Side-chain swaps in a minibinder for a Negativibacillus nucleotidyltransferase family protein

A surface that mixes nonpolar and charged side chains poses a double problem, because a binder has to cover the hydrocarbon without stripping water from charges it cannot pair. The site on this target, a nucleotidyltransferase family protein from Negativibacillus, was of that kind, with leucines, a proline and a phenylalanine lying among glutamates, arginines and loop backbone. All structures and effects on binding described here were computed, and none was tested by experiment.

Target sequence: MNKQPFLSAIVMACGKGRRFGGNKLTALLDGKELIRYTLDALPAHRFGEILVVTCHPEVMELVSQYPAPFRCIRTDDEQGEQDSTIRCGVRELSLQSEGCLFVAADQPLKLTSSLEQQVDTFVECWQRGEECFVALSFAGKKGNPVFFPKSSYPQLAALLPGQTGSTVLKAHPEQLVLSPAQHPWEMADVDRPEDLLELERIVQENICRNIL

Starting minibinder, 67 residues: SREREIRRRLGAGDPRPQRFFSGQSPEQLRAFLEAFARGPAAPGDSPAVRRVRAAAREFYEELRREQ

Predicted structure:
């Protein structure tokens, strides 16, 4: 089978980062806005649509500078809860969508090559007619981003307050496939300003090694 | 300026913290310094994080004395 699925991505970009004194997604890491690392790492040619779901005007403005298939989706939830953000994004998915990569905007150091491999793994599963969830992992520990098959979209659209994509993922443990990241720092998130300082070191070291 | 002095102090002995803070706006610099000064020390903090926290706390001590 040489069919190719229409793939979607949802970038969850509504987190405010209260400990940052402002929007963490536009805070600078090595002189570049944090969210740009996430967006620039995505293998955009593999997706029919990339939906950046946000409640932040500054994120909307930044996303407006990206070409197709990037577009911004304004969420109704000013609190930025994960269940609401997921429902908002899933509601906007194309009817053609056969799988969706859920991407955390605050995990900036993904390698495009790791994400390409994750896409390949999902496409191979889909071509076999299988309903797989594909999570990026390091040393056997799953993390983000996670591909969700189309069959899971009704459960995602019906998330209750306090639930997340993990709620749906845990209901289908036999369908989970792990796709390995190349470096442990690909799994790092940014929650505190201290995390930015630590990631600055990693960026500088890996620029010198031509990995980033 | 005071911002230039802060950036210089934060880079003394190790240029990585100075590079990080030199890229921030004046508003972001102050927000980060406040967050570091008010944040609790943790056993897992790196030497760079510990140095920046100490410098930020010293900076705010100096500001209180000047006011």
């Amino acid at each position: 089978m040489n069919k190719q699925p229409f793939l979607s991505a949802i970038v969850m970009a509504c987190g405010k980062g209260r400990r940052f004194g402002g929007n963490k997604l536009t805070a600078l890491l090595d002189g570049k806005e944090l969210i740009r690392y996430t967006l620039d790492a995505l293998p955009a040619h593999r997706f029919g649509e990339i939906l950046v779901v946000t409640c932040h005007p500054e994120v909307m403005e930044l996303v407006s500078q990206y070409p197709a298939p990037f577009r911004c989706i304004r969420t109704d939830d000013e609190q930025g809860e994960q269940d609401s953000t997921i429902r908002c994004g899933v509601r906007e998915l194309s009817l053609q969508s056969e799988g969706c990569l859920f991407v955390a905007a605050d995990q900036p150091l993904k390698l495009t090559s790791s994400l390409e491999q994750q896409v390949d793994t999902f496409v191979e599963c889909w071509q076999r007619g299988e309903e797989c969830f594909v999570a990026l992992s390091f040393a056997g520990k799953k993390g983000n981003p996670v591909f969700f098959p189309k069959s899971s979209y009704p459960q995602l659209a019906a998330l209750l307050p306090g639930q997340t994509g993990s709620t749906v993922l845990k209901a289908h443990p036999e369908q989970l496939v792990l796709s390995p990241a190349q470096h442990p720092w690909e799994m790092a998130d940014v929650d505190r300003p201290e995390d930015l300082l630590e990631l600055e070191r990693i960026v500088q070291e890996n620029i010198c090694r031509n990995i980033l | 300026s005071r911002e230039r002095e802060i950036r210089r102090r934060l880079g003394a002995g190790d240029p990585r913290p100075q590079r990080f803070f030199s890229g921030q706006s004046p508003e972001q610099l102050r927000a980060f310094l406040e967050a570091f000064a008010r944040g609790p020390a943790a056993p897992g903090d790196s030497p760079a994080v510990r140095r920046v926290r100490a410098a930020a706390r010293e900076f705010y001590e100096e500001l209180r004395r000047e006011q």

In the starting model, binder F20 in helix 2, F36 in helix 3, and V49 and V52 in helix 4 all touched target L197. Binder F32 lay against target F20 and P193, while binder S46 and R53 made polar contacts with target E198 and E194, respectively. Every swap was made in the binder, and each mutant was built from the best design so far and compared with it.

The first mutant, F20K, scored below the starting design in the predictions. The phenylalanine had rested on target L196, L197 and E200, but with lysine the binder could not be placed reliably. A flexible, charged chain was probably a poor substitute for a flat ring over two leucines.

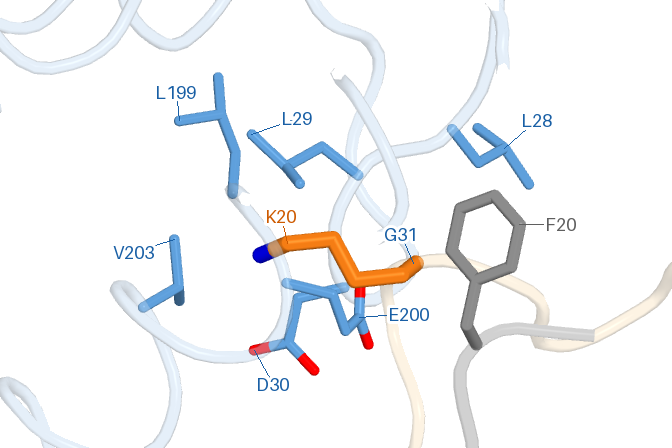
F20K laid onto the earlier pose, with the old side chain gray, the new one orange, and target residues including L28, D30 and E200 blue. Here and below, any dashes link polar atoms that lie close in one sampled model; the text follows the consensus of the predictions, so the two can differ.

Binding after F20N and F36Q together was tentatively predicted to be reduced. Besides the ring at binder position 20, this mutant lost the one covering target P193, E194 and L197, and its bound arrangement was uncertain. Two amides presumably covered the target helix less well, although their separate effects were unknown.

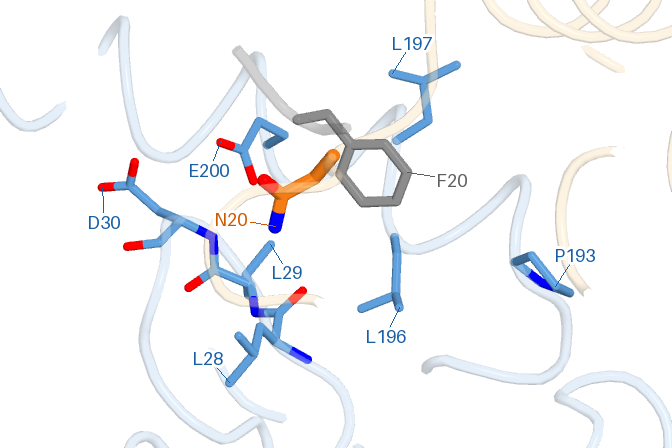
F20N laid onto the earlier pose, near target L196, L197 and E200.

The predicted effect of V52E was to weaken binding. The valine had touched target L197, and no dependable complex emerged with glutamate. A likely reason was the cost of pressing a carboxylate against a leucine in an already acidic neighborhood.

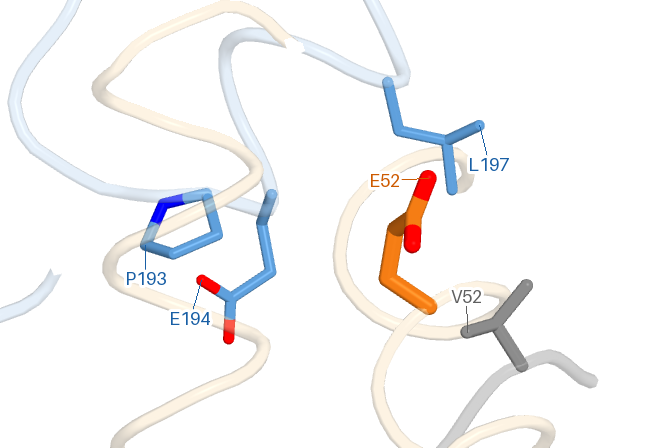
V52E superimposed on the earlier pose, with target P193, E194 and L197.

Introduced together, R19L and F36S produced a computed loss in binding. Binder R19, in helix 2, had only grazed target E200 and Q204, whereas F36 had lain against target P193, E194 and L197. The mutant's position was unresolved. Shrinking the ring to serine was the more plausible cause, but the pair did not isolate it.

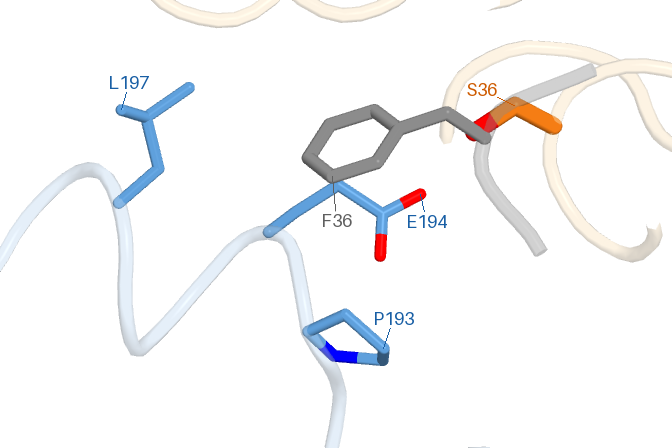
F36S laid onto the earlier pose, beside target P193, E194 and L197.

The calculations placed G39R with V49I below the best design so far. Binder G39, in a loop, had no lasting target contact, while V49 sat among target E194, L197 and E198. Isoleucine may have crowded that space, or the loop may have needed the flexibility of glycine, but the model was too uncertain to distinguish these explanations.

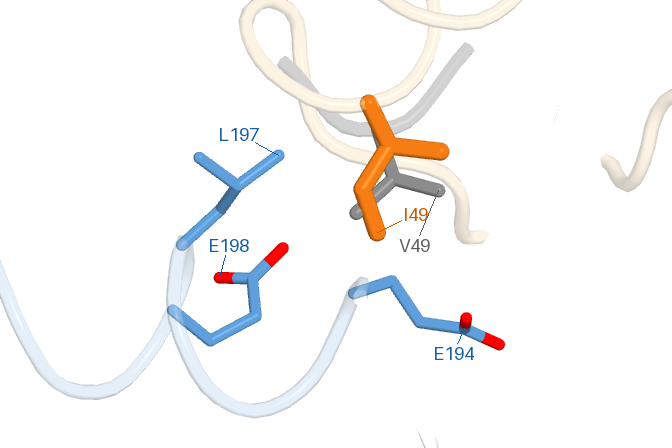
V49I with target E194, L197 and E198.

After R64E, predicted binding appeared about unchanged. Neither side chain at this helix 4 position kept any contact with the target, which probably explained why even a reversal of charge mattered little. The swap was not kept.

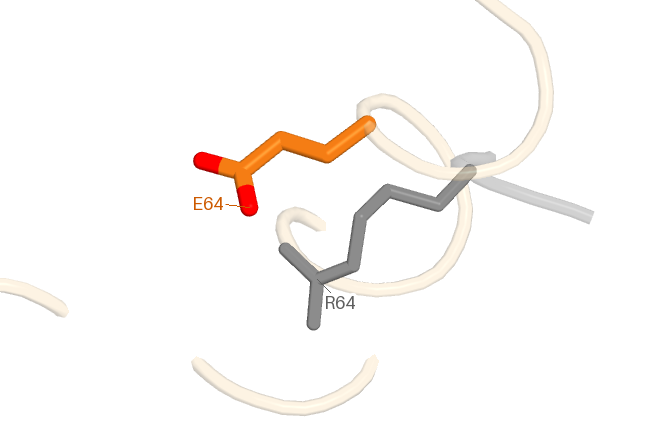
R64E, with no target residue near enough to be drawn.

A second charge reversal, R4E, was predicted to leave binding much as it was. This helix 1 position did not engage the target before or after. Elsewhere a salt bridge appeared between binder R19 and target D30, but it brought no net advantage, and the starting design remained the best so far.

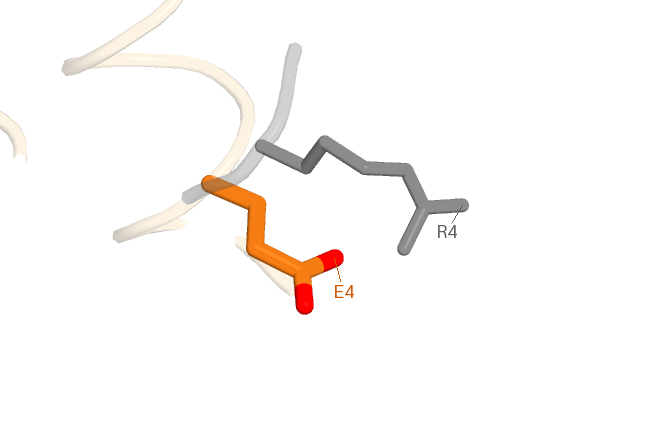
R4E, with no target residue within drawing distance.

Introduced alone, F36K produced a loss in modeled binding. The ring on target P193, E194 and L197 was gone, and no trustworthy pose was found. Although lysine could in principle have paired with the glutamate, the result suggested that broad nonpolar contact was worth more here than a complementary charge.

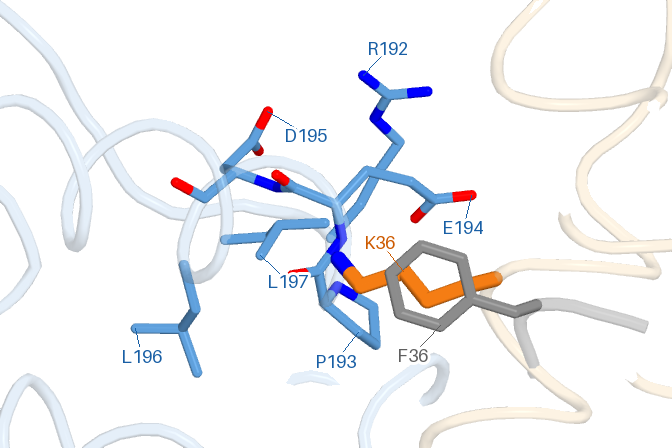
F36K superimposed on the earlier pose, near target P193, E194 and L197.

F20L ranked below the best design so far in predicted binding. Leucine preserved the nonpolar character of the side chain facing target L196, L197 and E200, yet the binder no longer had a well-defined placement. Hydrophobicity alone therefore seemed insufficient, and the flat shape of the ring probably mattered.

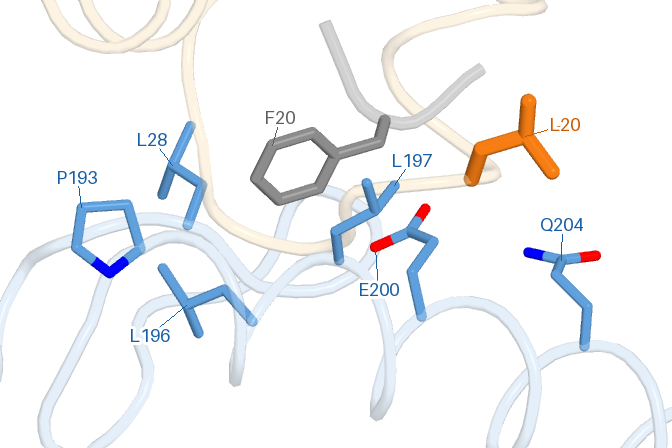
F20L laid onto the earlier pose, with target L196, L197 and E200.

Binding after Q28R was tentatively predicted to improve. The glutamine, in helix 3, had made no persistent contact. Arginine formed hydrogen bonds to the backbone of target F20 and N23 and to target T26, and it lay against target A27. Its long chain ends in several hydrogen-bond donors, a construction well suited to reaching the carbonyl oxygens around a loop. Binder A31 and A35 also settled against target F20 and R19, respectively, suggesting that the helix was better seated. Q28R was carried forward.

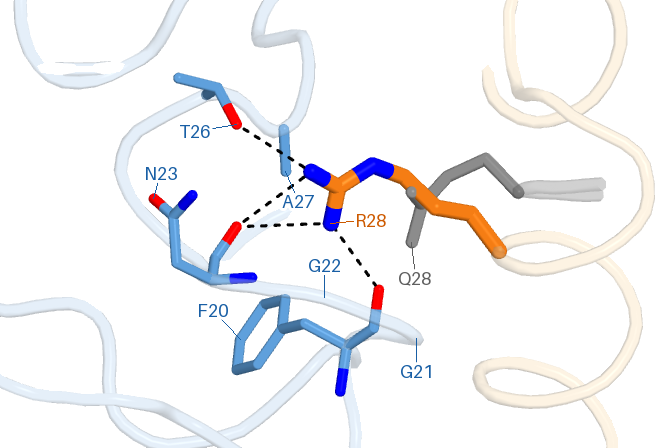
Q28R among target F20, N23, T26 and A27.

The computed effect of Q24S with A35Y was to weaken binding greatly. Binder Q24, in a loop, had hydrogen-bonded to the backbone of target L28, and A35 had fitted against target R19 and P193. The mutant could not be positioned with confidence. Serine may have been too short to keep the bond, or tyrosine too large for a space occupied by a methyl group.

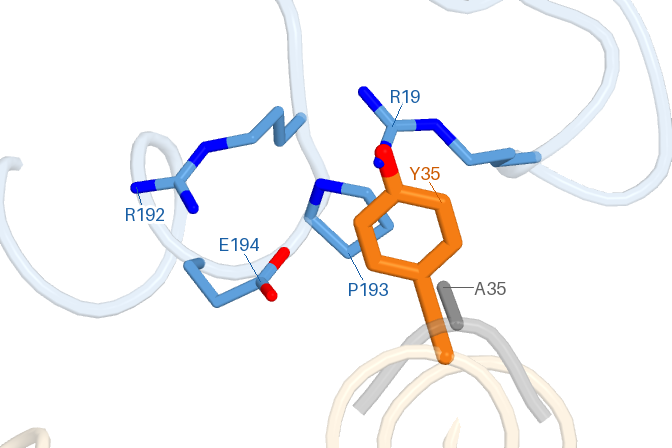
A35Y laid onto the earlier pose, near target R19, R192 and P193.

Added to the best design so far, F20R and F36Y produced a large predicted loss in binding. Both phenylalanines had touched target L197 and its neighbors, and no reliable complex survived their replacement. Arginine put a flexible cation in place of one ring, while tyrosine added a hydroxyl that may have been hard to accommodate on the other. Either could have been responsible.

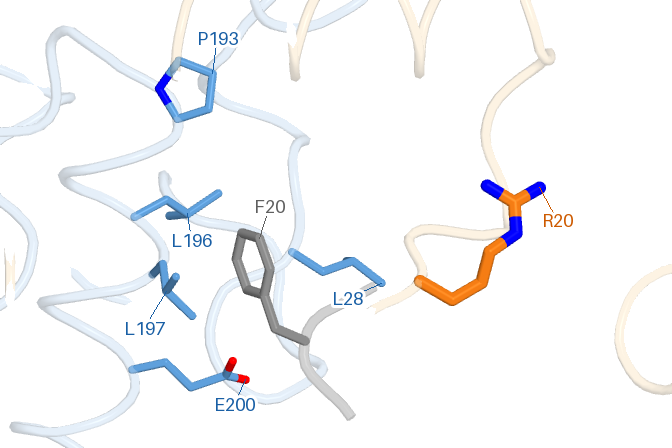
F20R superimposed on the earlier pose, with target L196, L197 and E200.

The predictions put R28M with V49I below the best design so far. Methionine still touched target A27 but made none of the arginine's hydrogen bonds, and isoleucine kept contact with target E194 while losing L197. Binder A35, F36 and S46 also lost their contacts with target R19, L197 and E198, respectively. The interface thus seemed to loosen in several places, though the blame could not be divided between the swaps.

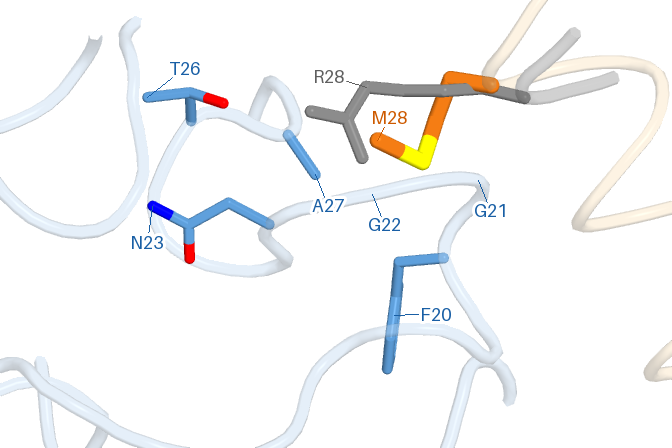
R28M beside target F20, N23, T26 and A27.

After F20H and A42R together, predicted binding appeared improved. Histidine kept a flat ring on target L197 and added a hydrogen bond to target E200, which plausibly suited a position on the border between nonpolar and acidic surface. Its contact with target L196 lapsed in this model, as did that between binder A31 and target F20. In the binder loop, where A42 had made no regular contact, arginine lay against target R192. Arginines can stack despite their like charges, but whether this pairing helped was unclear. Neither swap could be credited alone, and both were carried forward.

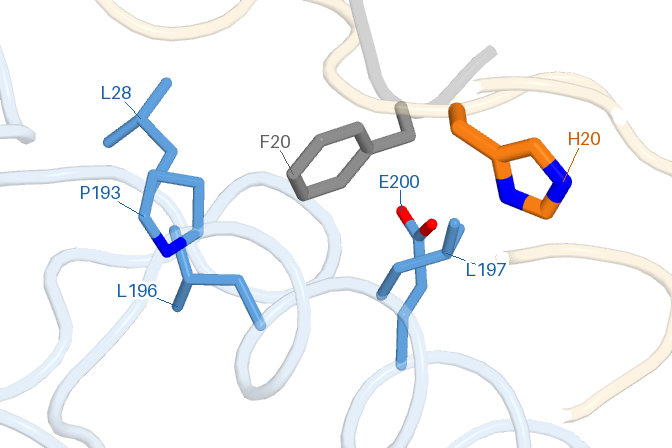
F20H with target L196, L197 and E200.

R28M combined with V49K was predicted to weaken binding severely. Binder R28 had hydrogen-bonded to target F20, N23 and T26, and V49 had nestled among target E194, L197 and E198. No credible pose remained. Methionine could not supply those bonds, and lysine may have fitted the valine's space poorly despite the flanking glutamates. The loss was larger than when R28M accompanied V49I, although the two mutants had different parents.

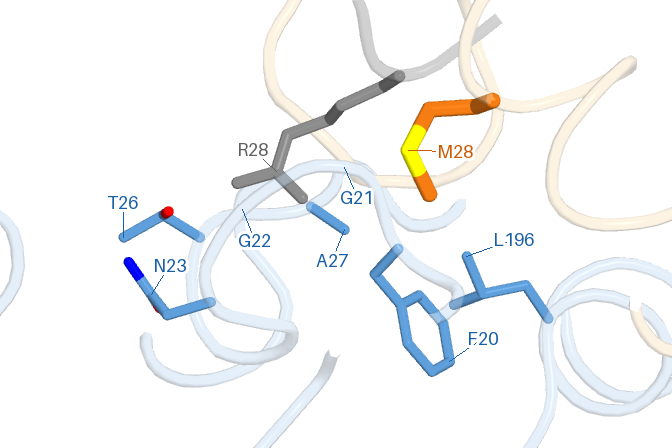
R28M laid onto the earlier pose, near target G22, N23, T26 and A27.

Introduced into the best design so far, G23Q and F59L produced a gain in computed binding. The glycine, in helix 2, had only brushed target L28, whereas glutamine reached the backbone of target G31 and formed a hydrogen bond. Binder position 59, in helix 4, had no sustained target contact with either side chain. Elsewhere binder R16 and P17 came to rest on target R201 and L197, respectively, and binder R19 formed a salt bridge with target D30, while binder Q24 lost its hold on target L28. The glutamine offered the more direct explanation, but an indirect effect of F59L could not be excluded. Both swaps were kept.

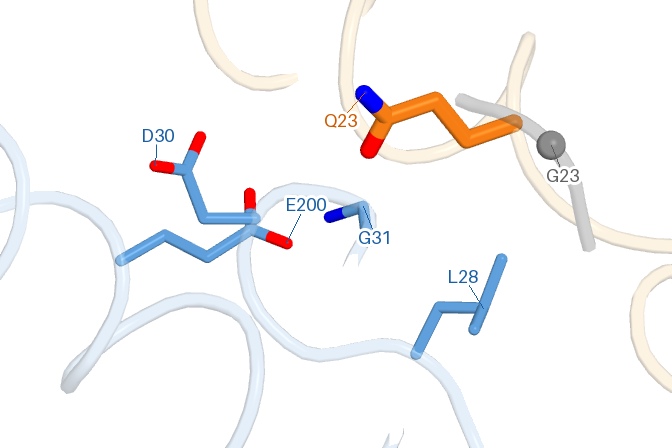
G23Q near target L28, D30 and G31.

R19N with F32Y scored about level with the best design so far in the predictions. Asparagine gave up the salt bridge to target D30 and only skimmed target E200, while tyrosine stayed on target F20 and P193 but left L196. Binder R16 moved from target R201 to a salt bridge with target E200, which lost its hydrogen bond from binder H20 and gained a like-charged neighbor in binder D14. Binder P17 also left target L197. The contacts did not clearly explain why so much rearrangement cost so little, and the swaps were not retained.

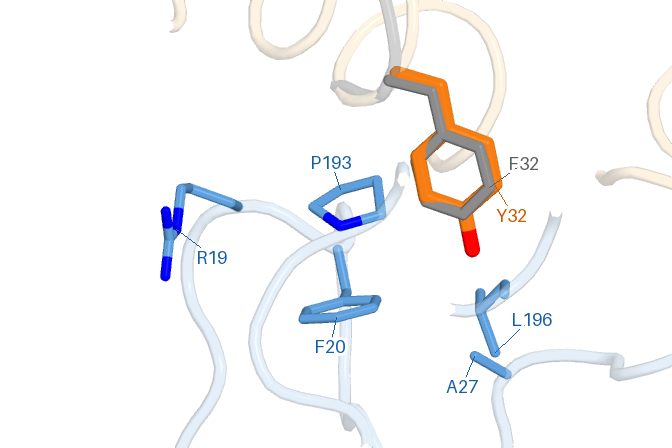
F32Y with target F20, P193 and L196.

The best design overall carried F20H, G23Q, Q28R, A42R and F59L. It ranked far above the start in predicted binding, and its interface was modeled with confidence.

Final sequence: SREREIRRRLGAGDPRPQRHFSQQSPERLRAFLEAFARGPARPGDSPAVRRVRAAARELYEELRREQ

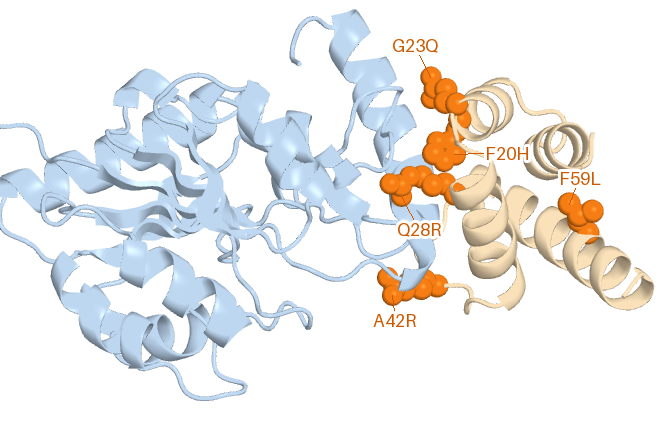
The whole final complex, with the target pale blue, the binder pale orange and the side chains that differ from the start shown as orange spheres.

Taken together, the predictions favored close, shape-matched packing around target L197. On the binder, this meant phenylalanine at 36, compact valines at 49 and 52, and a flat ring at 20, either phenylalanine or, as tested alongside A42R, a histidine able to bond with target E200. An aromatic ring at binder position 32 and a small alanine at 35 covered target P193 and the adjoining surface.

Around this core, the predictions favored polar side chains long enough to reach the target backbone, most clearly binder R28 and, with less direct evidence, Q23. Binder R19, D45, S46 and R53 completed the rim by pairing with target D30, R192, E198 and E194, respectively. The models argued against lysine or leucine at binder position 20, lysine at 36 and glutamate at 52, and paired swaps also cast doubt on enlarging positions 35 and 49 or removing the hydrogen-bond donors at 28. Reversing charges away from the interface offered no predicted benefit.